Shaping a nanobody against a CRM domain protein

The starting design is a 121-residue nanobody that sits on a largely helical face of a CRM domain-containing protein from Desulfurococcaceae. All structures and binding outcomes here come from computation, and none is measured.

Target, possibly one domain of the protein: MRKKERKVGEVLSEPARVRLGKNGINENVLNEIKRHLDEEKIIKVKVLKSLIKMGYEVNQVAEEVASALNAEIIDVRGHTFTLRSKPKRS

Starting binder: QVQLQESGGGLVQAGGSLRLSCAASGRISRIVNTGWYRQAPGKERELVATIYNGGSTYYADSVRGRFTIARDNAKNTVYLQMNSLNPEDTAVYYCNAFLLDEVDGQFKTYWGQGTQVTVSS

Predicted complex (target, then binder):
């Protein structure tokens, strides 16, 4: 059965769906990312320069978000990272 | 239901040190971060330090180099070591935890009741 999962190439070529700014990884943003993963299986997130200037590193942010959501990091480049839902298999 | 209990506040002279503790209890599952905030009279609550589940830390510029946040995962406790205190550090210090609420499946923030830190000149 085909999934509603978007192709990785399409996601990597589009603007990020969610942006992380001065408020960091907060309740509203994390729940928004979770909703996108649940619905579309893949999401690209942008780490804004304002957060990076506060000392956050994109790789560290990606790892913290992926860990919180039990998601797979499939790309990290520039100021973006892309997560994918882990499939459930019997 | 998660409960946070701060301890370690008090009165200290300028140049002194205090260590705050924040113990978490209840149903603790997926933690995103744990941190310390402070609120001085007449001011907004501000972030002091945050530690993420993976160990990354962030400090407000005003405390960088003087304060250290650390987590003891075995005890579900986060510490804030505060050195070289000055009167401007006087505030009520609150810990918080940002974690998964198992009842509704949403990530939520929980707050402690706060502990007073007073730094005399």
């Amino acid at each position: 059965m085909r999934k509603k999962e978007r192709k990785v190439g399409e996601v990597l070529s589009e603007p990020a769906r969610v942006r992380l700014g001065k408020n960091g990884i907060n309740e509203n943003v994390l729940n928004e990312i979770k909703r996108h993963l649940d619905e579309e299986k893949i999401i690209k997130v942008k780490v804004l320069k304002s957060l990076i200037k506060m000392g956050y590193e994109v790789n560290q942010v990606a790892e913290e978000v992926a860990s919180a959501l039990n998601a797979e990091i499939i790309d990290v480049r520039g100021h973006t990272f892309t997560l994918r839902s882990k499939p459930k298999r019997s | 239901q998660v409960q946070l209990q701060e301890s370690g506040g008090g009165l200290v002279q300028a140049g002194g040190s205090l260590r705050l503790s924040c113990a978490a209890s209840g149903r603790i599952s997926r933690i995103v971060n744990t941190g310390w905030y402070r609120q001085a009279p007449g001011k907004e609550r501000e972030l002091v330090a945050t530690i993420y589940n993976g160990g990354s830390t962030y400090y407000a510029d005003s405390v960088r180099g003087r304060f250290t946040i650390a987590r003891d995962n075995a005890k579900n406790t986060v510490y804030l070591q505060m050195n070289s205190l000055n009167p401007e550090d006087t505030a009520v210090y609150y810990c918080n935890a940002f974690l998964l609420d198992e009842v509704d499946g949403q990530f939520k923030t929980y707050w402690g009741q706060g502990t007073q830190v007073t730094v005399s000149s």

Numbering runs sequentially along each chain, not by an antibody scheme. In the binder's CDR1, R30 meets target A68 and V32 meets target L30. In CDR2, Y52 lies against target I25, Y56 and E64. In CDR3, F98 and F107 share target L30.

What would you expect from G54→N, a CDR2 swap where glycine's backbone hydrogen-bonds to target E64? Expect weaker binding, likely. The model cannot place this variant reliably, so contacts offer no explanation. The starting design remains the running best.

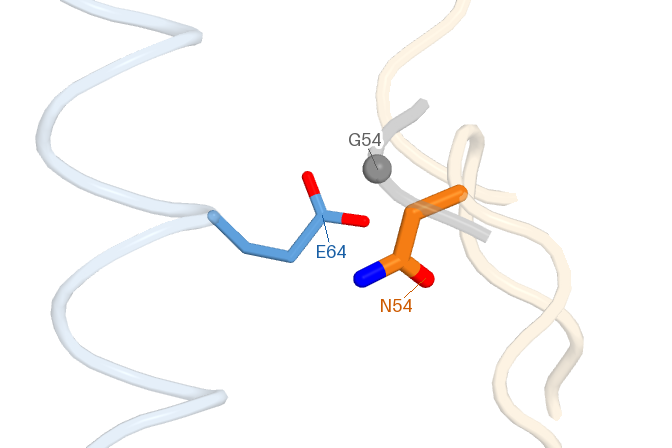
G54→N beside target E64, with the old residue in gray, the new in orange and the target in blue. Here and below, any dashes link polar atoms that lie close in one sampled model; the text counts only contacts that most of the models share.

If we introduce G54→L at that same glycine, should the binder improve? Yes, a large improvement is expected, and this becomes the running best. Leucine keeps the backbone bond and rests against target E63, E64 and S67, while binder N53 gains a hydrogen bond to S67. Covering this stretch of helix with a nonpolar side chain probably explains the gain.

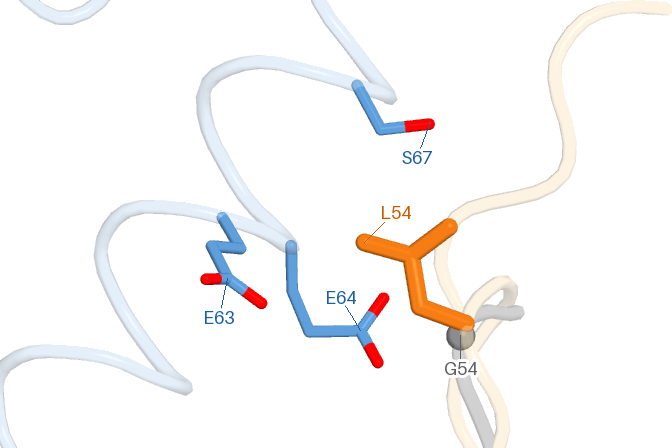
G54→L with target E63, E64 and S67.

If R30→G, removing the arginine against target A68, is the only difference from the running best, does binding stay the same? No, it is predicted to decrease. Glycine makes no lasting contact. Binder V32 now reaches target A68 and binder L100 reaches target K34, apparently without making up the loss.

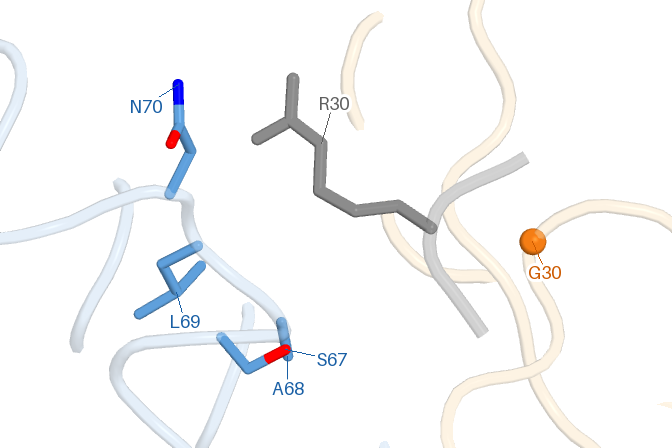
R30→G with target S67, A68, L69 and N70.

Binder Y58 lies on target G55 and Y56, G105's backbone bonds to target K34, and K108 grazes target E27. What do Y58→L, G105→R and K108→M mean for engagement? Much weaker engagement is predicted. No reliable placement emerges, and the blame cannot be assigned to any one swap.

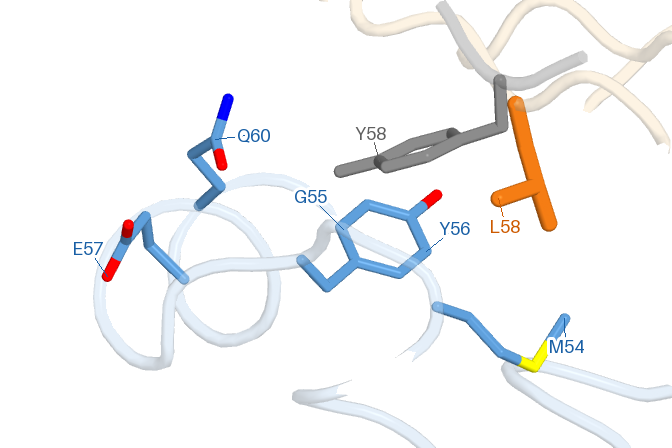
Y58→L with target M54, G55, Y56, E57 and Q60.

What would you expect from I28→T and N53→K, when I28 has no stable contact and N53 bonds to target E64 and S67? Expect weaker binding. T28 stays unengaged, and K53 keeps only the backbone bond to E64. Binder R30, V32 and F107 also lose packing, which may outweigh new contacts from V32 and S56.

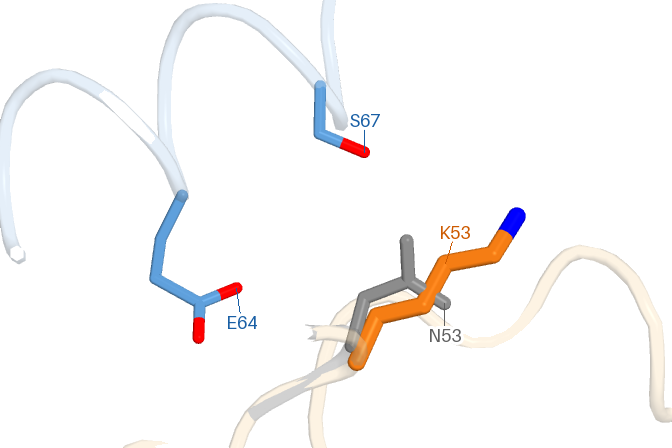
N53→K with target E64 and S67.

Binder V32 touches target L30, F98 covers target I25, N26, E27 and L30, and T109 bonds to E27. Should V32→I, F98→Y and T109→S improve the binder? No, expect a decline. Y98 gains a bond to E27 but leaves I25 and L30, I32 only brushes target L30 and A68, and S109 keeps a side-chain bond to E27 without the backbone one. Poorer nonpolar coverage is a plausible cause.

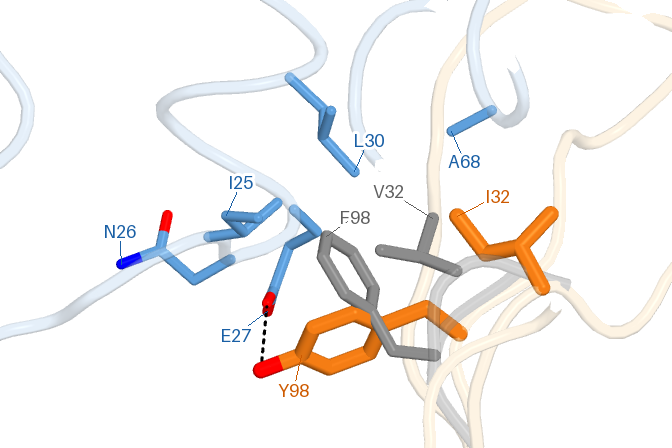
F98→Y and V32→I with target I25, N26, E27, L30 and A68.

Binder S56 skims target Q60 and E64, T57 has no lasting contact, and Q106 rests on target N31. Does binding stay the same with S56→T, T57→I and Q106→E? No, it is predicted to increase, and all three swaps enter the running best. T56 fits against Q60 and E64, bonding to E64 through both backbone and hydroxyl. I57 stays unengaged and E106 only grazes N31, so threonine is the likeliest contributor, though no variant isolates it.

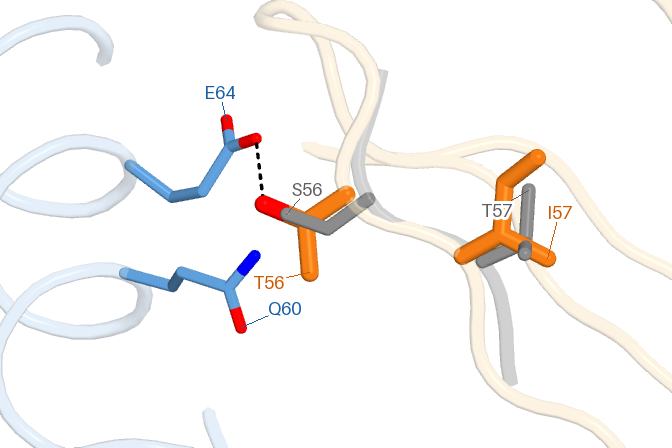
S56→T and T57→I with target Q60 and E64.

What follows from T56→Y and F98→T, replacing that threonine on target Q60 and E64 and the ring over target I25, N26, E27 and L30? Little change in engagement is predicted, so the running best stands. The new tyrosine loses threonine's side-chain bond to E64, but reaches target Y56 and bonds to target E57's backbone. T98 touches only E27. Gains at one site may offset losses at the other.

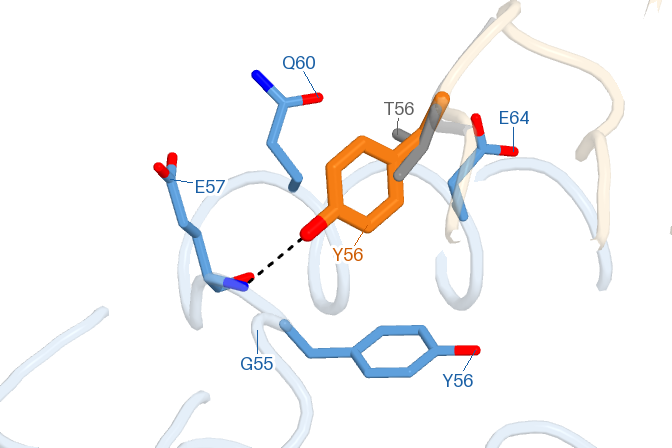
Binder T56→Y with target G55, Y56, E57, Q60 and E64.

What would you expect from F98→K alone, replacing the same ring? Expect much weaker binding. Lysine forms a salt bridge with target E27 and a hydrogen bond to target N31, but leaves target I25 and L30. Binder R30 also loses target A68, and Y52 its bond to target Y56. The new polar links seem a poor trade.

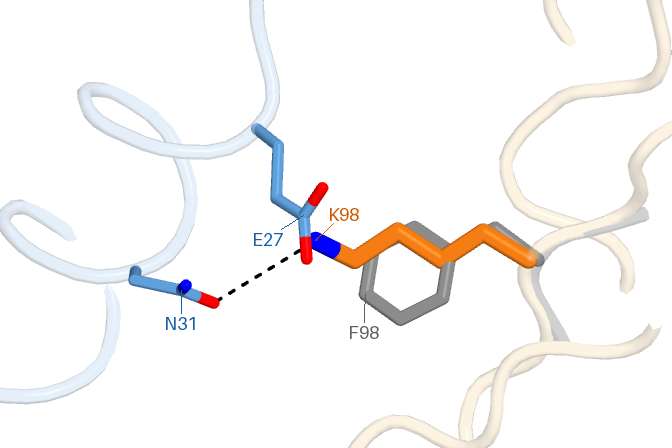
F98→K with target E27 and N31, the old binder overlaid on the new pose.

Binder V32 now lightly touches target I25, L30 and A68, while L54 covers target E63, E64 and S67. Should V32→F and L54→Y help? No, expect a steep decline. F32 settles against target I25, L30, E64 and A68, but Y54 loses E63 and binder T56 loses target Q60. The larger rings may disturb CDR2's fit despite the added contacts.

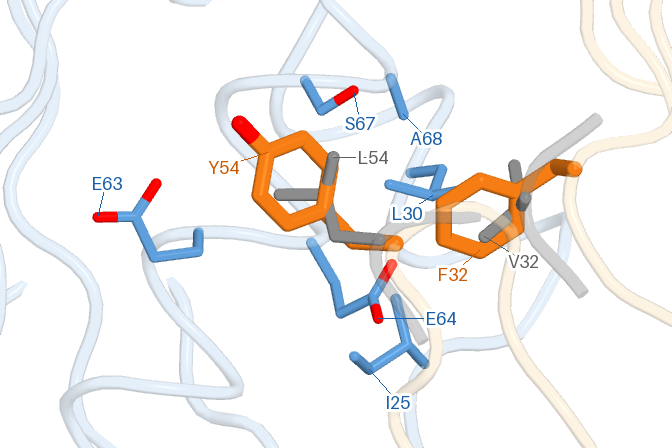
L54→Y and V32→F with target I25, L30, E63, E64, S67 and A68.

Binder Y52 lies against target I25, Y56 and E64 and hydrogen-bonds to that tyrosine. Does binding hold with Y52→I plus L54→I, at the leucine on the target helix? No, it is predicted to fall sharply. I52 retains only target E64, and I54 only target E63. Isoleucine lacks tyrosine's reach and branches closer to the backbone than leucine, and either difference could matter.

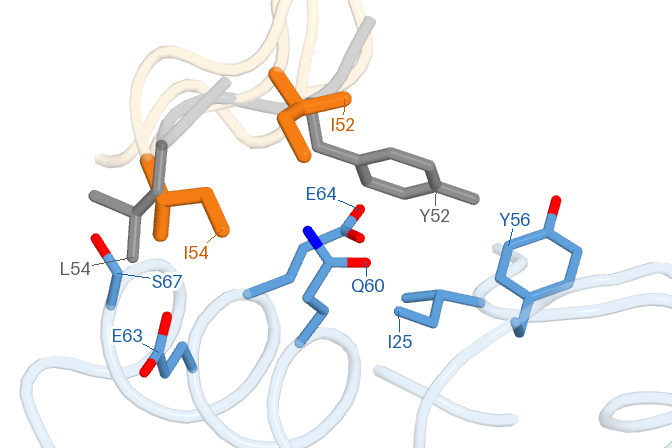
L54→I and Y52→I with target I25, Y56, Q60, E63, E64 and S67.

What is the consequence of Y52→F and T56→I, whose original hydroxyls bond to target Y56 and E64 respectively? Much weaker engagement is predicted. Both new residues still touch the target, but those bonds vanish, along with binder position 56's backbone bond and position 52's contact with target I25. With shapes so similar, at least one hydroxyl probably matters.

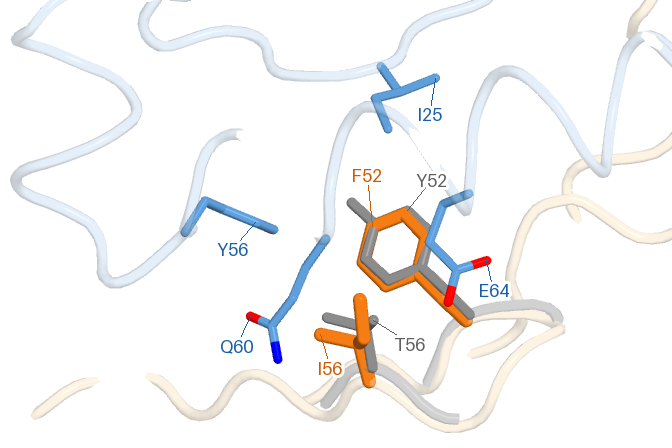
Y52→F and T56→I with target I25, Y56, Q60 and E64.

Binder Y58 rests on target M54 and Y56, and F107 nestles among target L30, K34, A68 and L69. What would you expect from Y58→H and F107→A? Expect far weaker binding. H58 keeps both partners and adds a bond to M54's backbone. A107 touches target E27 and L30 but gives up K34, A68 and L69, making the missing phenyl ring the likelier cause.

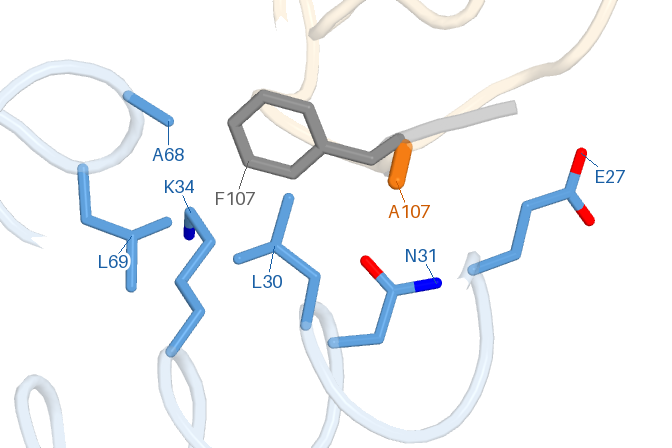
F107→A with target E27, L30, N31, K34, A68 and L69.

Binder R30 touches target A68 and bonds to its backbone, T50 grazes target Y56, and binder G55's backbone bonds to target E64. Should R30→Q, T50→S and G55→P bring improvement? No, a large decline is expected. Q30 makes no stable contact, S50 still grazes Y56, and P55 merely brushes E64. Proline has no backbone NH to donate, so it may share responsibility with the lost arginine.

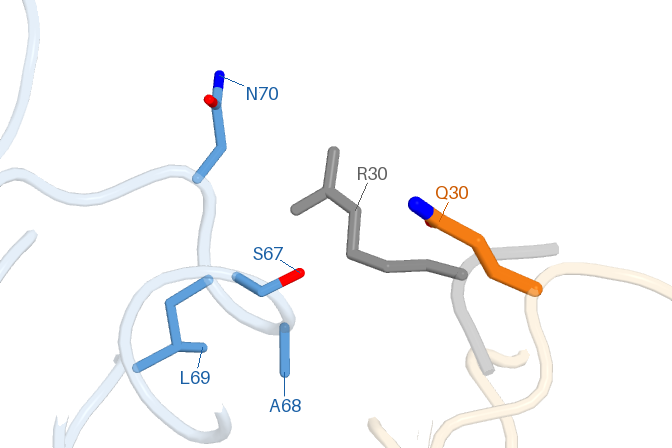
R30→Q with target S67, A68, L69 and N70.

If F98→W is the only difference, enlarging the ring over target I25, N26, E27 and L30, does binding stay the same? No, a large decrease is predicted. Tryptophan keeps the other partners but misses L30, and binder R30 lets go of target A68. The bulkier ring may shift how the binder sits.

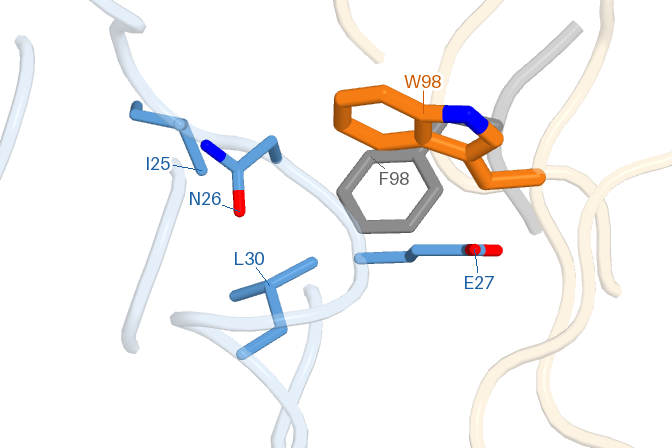
F98→W with target I25, N26, E27 and L30.

Binder N53 bonds to target E64 and S67, and Y58 lies on target M54 and Y56. What do N53→K and Y58→V mean for engagement? Stronger engagement is predicted, and both swaps join the running best. K53 keeps just the backbone bond to E64, V58 touches only Y56, and binder T109 gains packing against target E27. These contacts do not readily explain the gain. Lysine might suit the nearby acidic target residues, but it also appears in an earlier variant predicted to bind less well, so neither swap earns sole credit.

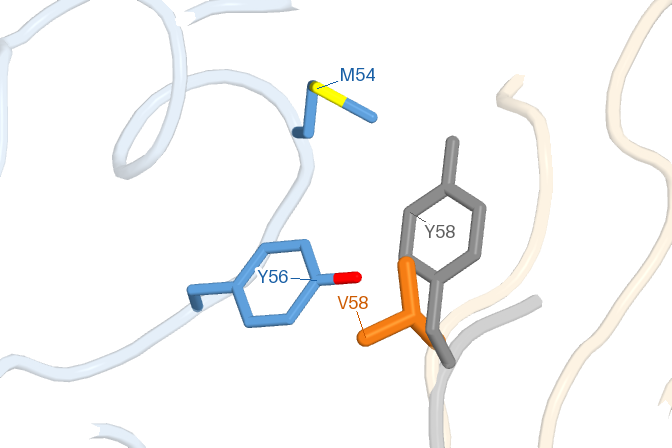
Y58→V with target M54 and Y56.

The best design overall carries N53→K, G54→L, S56→T, T57→I, Y58→V and Q106→E. Its interface is confidently modelled, and it is predicted to bind far better than the start.

Final binder: QVQLQESGGGLVQAGGSLRLSCAASGRISRIVNTGWYRQAPGKERELVATIYKLGTIVYADSVRGRFTIARDNAKNTVYLQMNSLNPEDTAVYYCNAFLLDEVDGEFKTYWGQGTQVTVSS

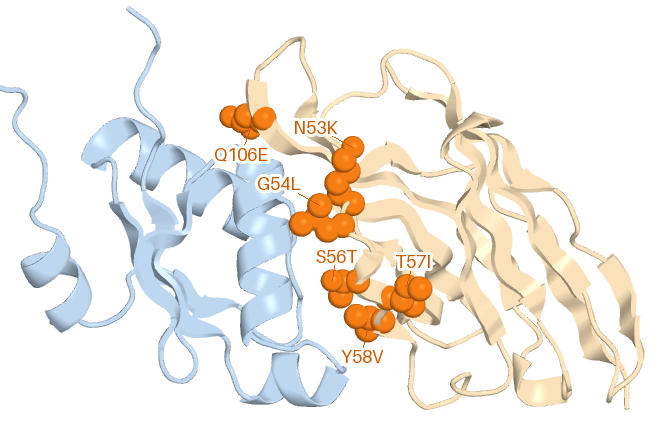
The final complex, with the target pale blue, the binder pale orange and side chains that differ from the start as orange spheres.

What does this target want from a binder? Along the target helix from Q60 to S67, the predictions favor leucine at binder position 54, the one gain traced to a single swap, and a CDR2 backbone free to hydrogen-bond with target E64. With less certainty, they favor hydroxyl-bearing Y52 and T56 in the binder, while position 58 can do without a ring. Over target I25, L30, A68 and L69, they favor phenylalanine at binder positions 98 and 107, with arginine at 30 reaching A68.

The predictions disfavor asparagine at binder position 54, glycine at 30, and lysine or tryptophan at 98. Combined swaps also caution against proline at 55, tyrosine or isoleucine at 54, alanine at 107, and stripping the hydroxyls from 52 and 56.